Designing a minibinder against a succinate–CoA ligase alpha subunit

The surface in question is a patch of helices and neighbouring loops, bearing aromatic, polar and charged side chains, on succinate–CoA ligase [ADP-forming] subunit alpha 1 from Archaeoglobus fulgidus. Every structure and outcome here comes from computational modelling, with nothing measured.

Target sequence: MMDVAILVDENTRVIVQGITGFQGSFQAKRMLDYGTKVVGGVTPGKGGSEVHGIPVYNTVEEAVAETNADTSIIYVPARFATDAIFEAFDAGLRLVVCVTEGIPLYDEMLIHRKLREVKSMLLGPNCPGVISPGRSKVGLLPDRSFTQGNLGVVSRSGTLTYQICENLTKAGIGQSTVVGIGGDPMPGLTFVDVLKMFEEDEETKAVLLVGEIGGTAEEKAAEFIKQMSKPVVAFIAGRTAPPGKRMGHAGAIIEGSTGTAEAKMAALRDAGARVAETLLDVVKEVRRVLE

The 91-residue starting binder, our initial working design, cannot be placed reliably on the target. Substitutions always refer to the binder.

Starting sequence: SYDKNLSDEEIKKLVEEIIASMREQLETGNTGDIELIEKNAKKEKDLQDIAEDRNDTEIKNFMYKEFMKLEDEFIGAEGFGEWLFIFLKLV

A model of the two together, with the target as the first chain:
């Protein structure tokens, strides 16, 4: 019996919503070059065209009917993203990955209400996507920074996911699946959702959780970690940079006393996670739980 | 914004100038200068929009290839991942 990575694997069939725009075209090419089965694209009014040999359809429903896609990735601007997500849900896709930043909070609330009514999973919005190294990439993560292995990674930090996984790969620590859940206040898939998947995944032997200051997502994850059989290493990214150095979802820093790095680290330690104090310590702590 | 009547040769030269600016930023380790990332991303996107409006596959392919060369040069360098993530979200 073969082990199955979480969320995406070599059998995942992907359509790209917004494929004819530069970013959609660019990222479709990168996913194709990685070996992802990019089987179609969607841009209203451009059905019948091709992008990098990928057929383009006018609607998600049409694309799914023609290609048997089970996954969508969305590269449309924020003002169109909510409708693109709803279209993907209505077509019954298993996984919808939305990298788009800047979706209004009201729209995120509507999306979350809709998620209660559909079977689709949403990764993001405002996320780097997901990669199961050696199998499939659905997102914008650089493929050379990852190698196949048994460490599951779930990260809320879009900017640090690449650097941390590059360090792990250089140290000979491969990953089963690397999941960027995004930095928005109302993500689709949460830490808990992904941790549950890793707990059940036969390939995953340990999990790295990369959190950030702000919100309560890591504290909620800590409650689930208490009951996990697989070891968890955690790292909390954060810190307000001086003006002009803010990255990702800097709004998470404004909450100050709630969601502090120290509060999150304490909750994770209490739950039994090994908490790396610095970025450099991440590799050390992961090696300890895998050896 | 750029003149919409730029020739392909002029667009390619402007792309090379943007790539050179990004290379300098990466070579000097100035990867936290978000304003510079945003400035170059806007220039790149404006040229992309011109190429898209014209259905100019040659320019689209040129821009893709030039960026991939830059990525290949700096993959694994300290700070590149953060720079790349910000840039790719903006274009």

Suppose we drop the candidate with Y64I and E71Y. Would we miss a better binder?

Prediction: No, binding declines. Both substitutions lie in helix 3, and neither version has a dependable position on the target, so contacts cannot explain the decline.

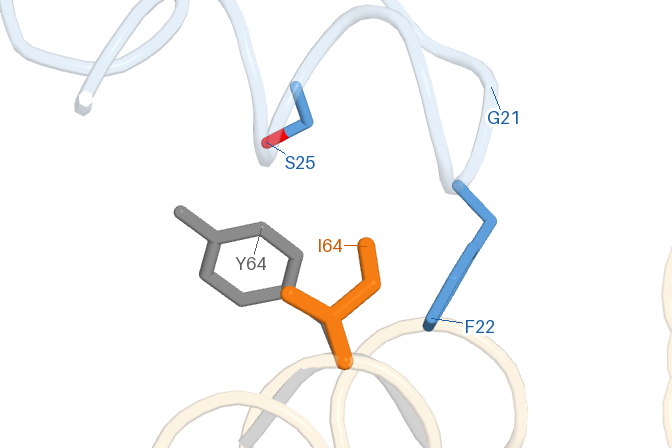
Y64I near target Gly21, Phe22 and Ser25, with the old binder laid onto the new pose; old side chains are gray, new ones orange and target residues blue. Here and below, any dashes link polar atoms that lie close in one sampled model; some don't hold up in repeat predictions, and the text doesn't count them.

Is the candidate with Q48Y, E52Y, F67M and F85S a poorer binder than the working design?

Prediction: No, it is about equivalent. Contacts do emerge: Tyr48 lies against target Phe22 and hydrogen-bonds to Ser25, Tyr52 meets target Thr20, Met67 meets target Phe26, and Ser85 grazes target Thr159. They bring no clear gain, so the starting design stays.

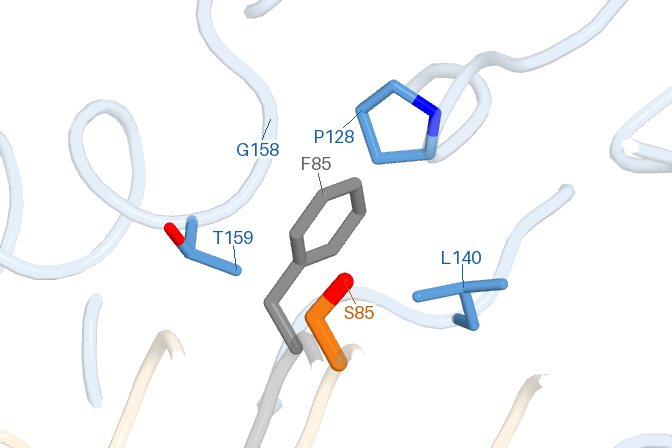
F85S beside target Pro128, Leu140, Gly158 and Thr159.

Would D72F with K89Y tighten or loosen the grip on the target?

Prediction: Loosen it. Aromatic rings replace charges in helices 3 and 4, but the binder's placement remains uncertain, leaving no contacts to interpret.

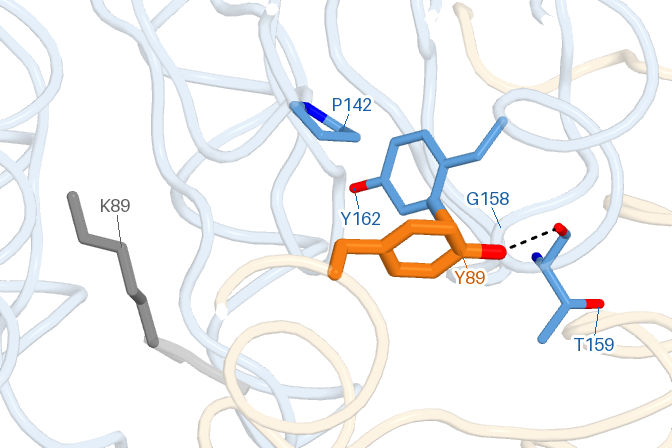
K89Y near target Pro142, Gly158, Thr159 and Tyr162, with the old binder laid onto the new pose.

Would you expect Q48W to destabilise the complex?

Prediction: No, the complex is likely stabilised, and greatly. The previously unplaced binder now settles, with Trp48 in helix 2 covering target Gly21, Phe22 and Ser25 and hydrogen-bonding to the backbone of Thr20. Tryptophan offers a broad flat face and a ring NH, which plausibly suit the exposed backbone around a glycine. Q48W enters the working design.

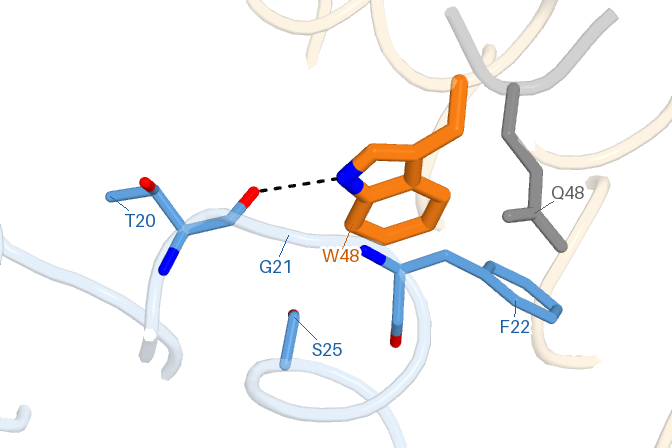
Q48W beside target Thr20, Gly21, Phe22 and Ser25.

Would discarding the candidate with E71T and F85Y cost us a better binder?

Prediction: No, it binds about the same. Glu71 forms a salt bridge with target Arg30, whereas Thr71 only brushes target Phe26. Tyr85 keeps the phenylalanine's contacts with target Pro128, Leu140, Gly158 and Thr159. The salt bridge therefore seems dispensable, and the working design stands.

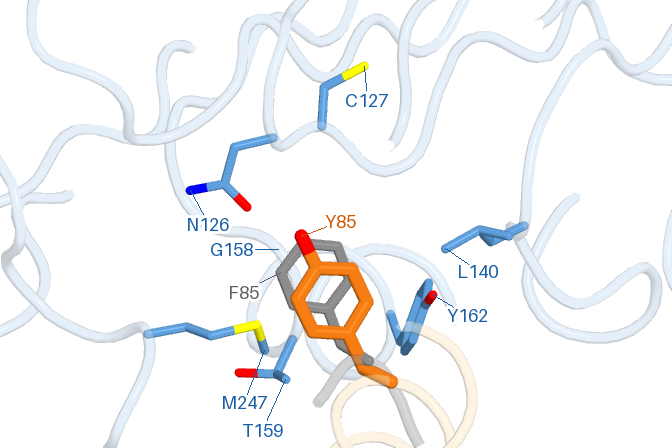
F85Y among target residues including Leu140, Gly158 and Thr159.

Do F67Y, E71N, I75M and K89E together make a poorer binder?

Prediction: Yes, a far poorer one. Beforehand, Phe67 rests on target Phe26, Glu71 pairs with target Arg30, and Ile75 leans on target Arg144. Lys89 lies along target Glu101 and hydrogen-bonds to Asn126 and the Val99 backbone. Afterwards the binder has no reliable placement. Reversing a charge beside Glu101 could be repulsive, but no substitution is isolated.

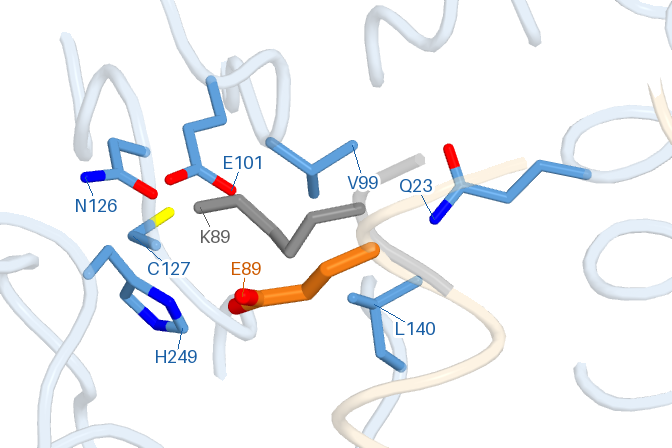
K89E near target residues including Val99, Glu101 and Asn126.

Would E71Y with G76S tighten or loosen the grip?

Prediction: Tighten it considerably. Position 71 trades its salt bridge to target Arg30 for a ring against target Phe26. In the following loop, the Gly76 backbone hydrogen bond to target Glu166 gives way to a light Ser76 contact with target Arg144. Binder Phe87 also leaves target Phe22.

Aromatic packing is a plausible source of the gain, though the substitutions share the credit. E71Y was also in an earlier losing candidate, so it may help only once Trp48 anchors the binder. Both substitutions are carried forward.

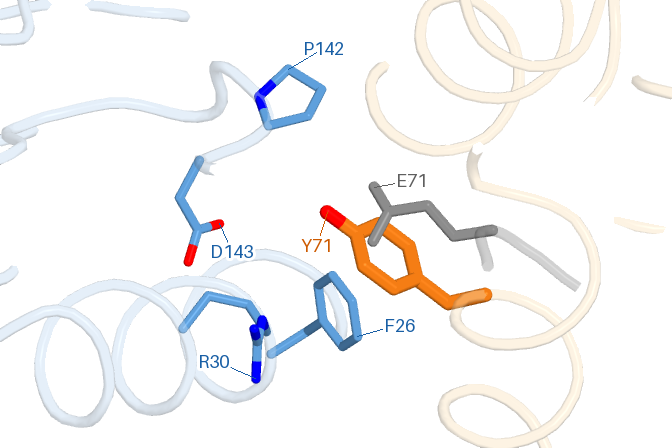
E71Y beside target Phe26, Arg30, Pro142 and Asp143.

Would you expect E44F, Y64I, E78K and V91A to destabilise the complex?

Prediction: No, it is likely stabilised. Phe44 meets target Phe22 as the glutamate did, but with a nonpolar ring. Tyr64 touches target Phe26, Lys29 and His52, while Ile64 gives up Lys29 and adds Phe22 and Ser25. Position 78 has no lasting contact either way, and Ala91 retains little of the valine's hold on target Phe22.

Elsewhere, Tyr71 and Asp72 engage target Arg30, and Ser76 hydrogen-bonds to target Glu166. Binder Glu52, Phe85 and Leu88 lose links to target Thr20, Pro128 and the Gln23 backbone, respectively. A better nonpolar fit around Phe22 may explain the gain, although Y64I did not rescue the unanchored starting design. All four join the working design.

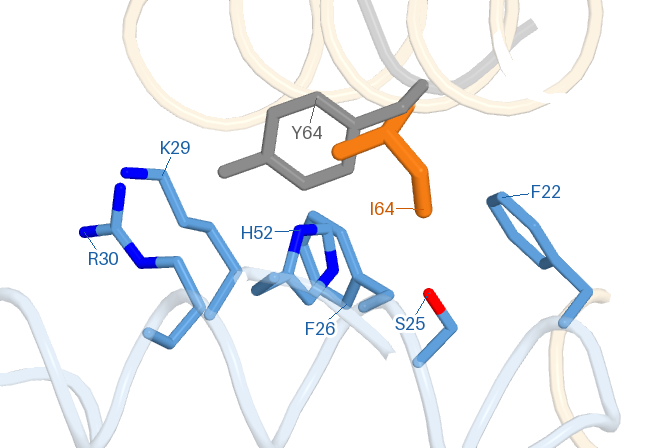
Y64I among target Phe22, Ser25, Phe26, Lys29, Arg30 and His52.

If we set aside S21N with W83F, would we overlook a better binder?

Prediction: No, binding is about the same. These positions, in helices 1 and 4, make no persistent target contact before or after. Ile64 loses target His52 and Glu82 loses its hydrogen bond to target Thr159, apparently at little cost. Neither substitution is kept.

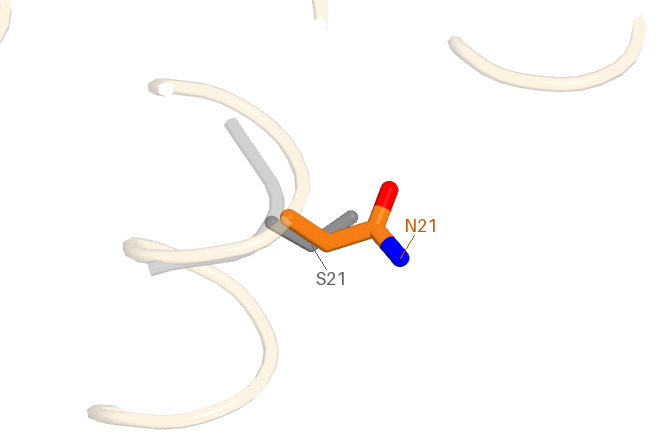
S21N, with no target residue close enough to be drawn.

Is the candidate with E52L, S76N, E82D and L88M a poorer binder?

Prediction: No, an equivalent one. Leu52 exchanges a salt bridge with target Lys46 for packing against Thr20. Asn76 and Asp82 only skim target Glu166 and Thr159, where their predecessors form hydrogen bonds. Met88 keeps the leucine's contacts with target Phe22 and Gln23 and adds Phe26. Either those polar links matter little or the new packing offsets their loss. The working design is unchanged.

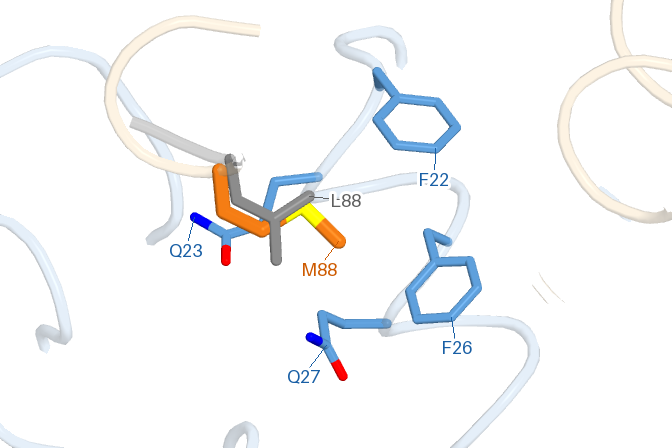
L88M beside target Phe22, Gln23, Phe26 and Gln27.

Would T28S, M68E, E82Q and L88P tighten or loosen the grip?

Prediction: Loosen it. Met68 lies across target Phe26, Lys29 and Arg30. Glu68 keeps Phe26 and forms salt bridges with the basic pair, but approaches the like charge of target Asp33. Gln82 lets go of target Thr159, and Pro88 loses target Phe22 and scarcely reaches Gln23. Position 28 stays off the interface, while Ile64 trades target His52 for Lys29. Charge repulsion or a proline disturbing helix 4 could each be responsible, so the working design stays.

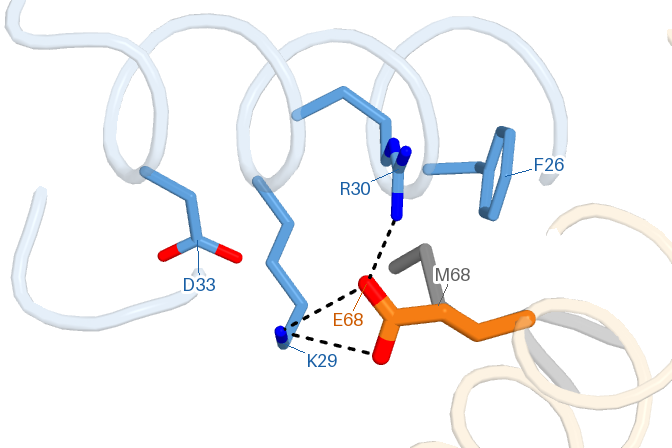
M68E beside target Phe26, Lys29, Arg30 and Asp33.

Would you expect F87W to destabilise the complex?

Prediction: Yes, it is likely destabilised. Either ring touches target Phe22, but with tryptophan the neighbouring Leu88 loses Phe22 and Glu82 loses target Thr159, while Phe85 regains target Pro128. The larger ring may nudge helix 4 out of its best fit. Phe87 stays.

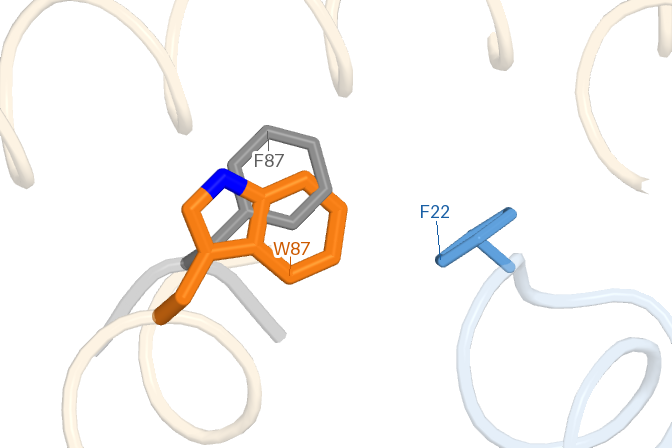
F87W beside target Phe22.

Would dropping the candidate with E52D, S76A, F85L and F87R mean missing a better binder?

Prediction: No, binding declines sharply. Asp52 preserves the salt bridge to target Lys46, but Ala76 loses the hydrogen bond to target Glu166 and just grazes Arg144. Position 85 moves from faint contact with target Glu101 and Asn126 onto Phe26. Arg87 abandons target Phe22, and Leu88 loses target Gln23. Binder Gly79 and Glu82 now meet target Tyr162, the latter leaving Thr159. Losing the ring at 87 is a reasonable suspect, though unproven, and nothing is kept.

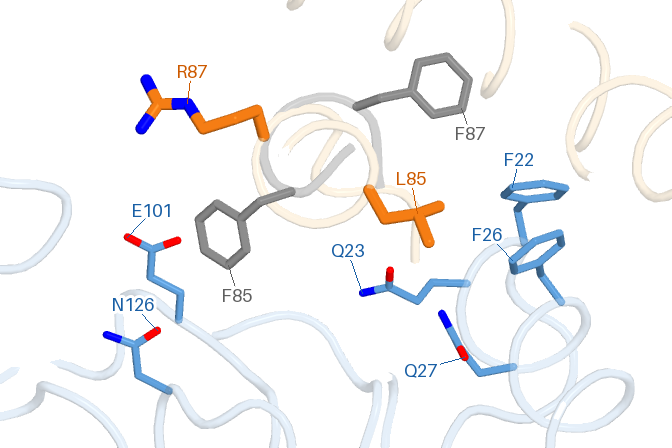
F85L and F87R near target Phe22, Gln23, Phe26, Gln27, Glu101 and Asn126.

Is the candidate with W48I, N55Y, M68W and D72Q a poorer binder?

Prediction: Yes, much poorer. Ile48 keeps target Phe22 but loses Gly21, Ser25 and the Thr20 backbone hydrogen bond. Tyr55 loses a marginal contact with target Lys46, Trp68 keeps the methionine's partners, and Gln72 gives up the salt bridge to target Arg30. The binder shifts, pulling Ile64 off target Ser25 and Phe26 and Glu52 off target Lys46, and contacts gained elsewhere do not compensate. Given the effect of Q48W alone, removing that tryptophan is the likeliest cause.

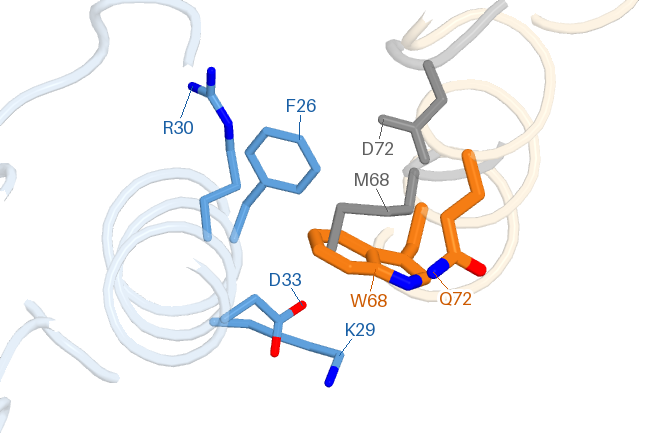
M68W and D72Q beside target Phe26, Lys29, Arg30 and Asp33.

The best design overall carries E44F, Q48W, Y64I, E71Y, G76S, E78K and V91A. It has a confidently modelled interface and is predicted to bind far better than the start.

Final sequence: SYDKNLSDEEIKKLVEEIIASMREQLETGNTGDIELIEKNAKKFKDLWDIAEDRNDTEIKNFMIKEFMKLYDEFISAKGFGEWLFIFLKLA

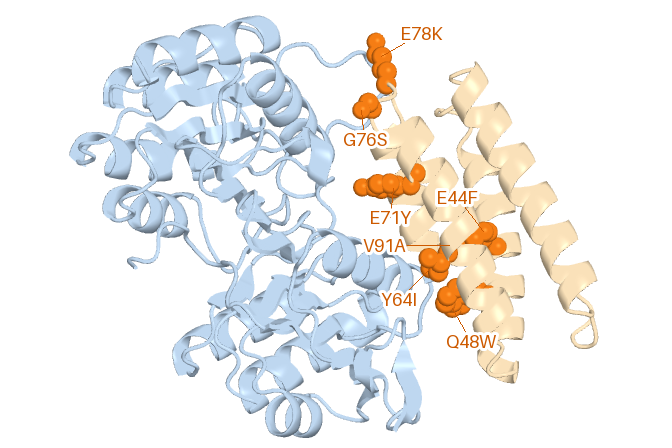
The final complex, with the target pale blue, the binder pale orange and side chains that differ from the start as orange spheres.

The predictions favor nonpolar cover for target Phe22 and Phe26. The best-supported choice is tryptophan at binder position 48, spanning target Gly21, Phe22 and Ser25 and bonding to the Thr20 backbone. Binder Phe44, Ile64, Phe67, Phe87 and Leu88 complete the surround of Phe22. Binder Ile64, Phe67, Met68 and Tyr71 cover Phe26, and Ile75 rests on target Pro142 and Arg144. Most of these were never tested singly.

Polar links finish the interface: binder Glu52, Asp72, Ser76 and Glu82 pair with target Lys46, Arg30, Glu166 and Thr159, respectively. Those at 52, 76 and 82 appear negotiable. The predictions disfavor enlarging Phe87 to tryptophan and, less certainly because other substitutions came with them, isoleucine at 48, glutamate at 68 or 89, arginine at 87 and proline at 88.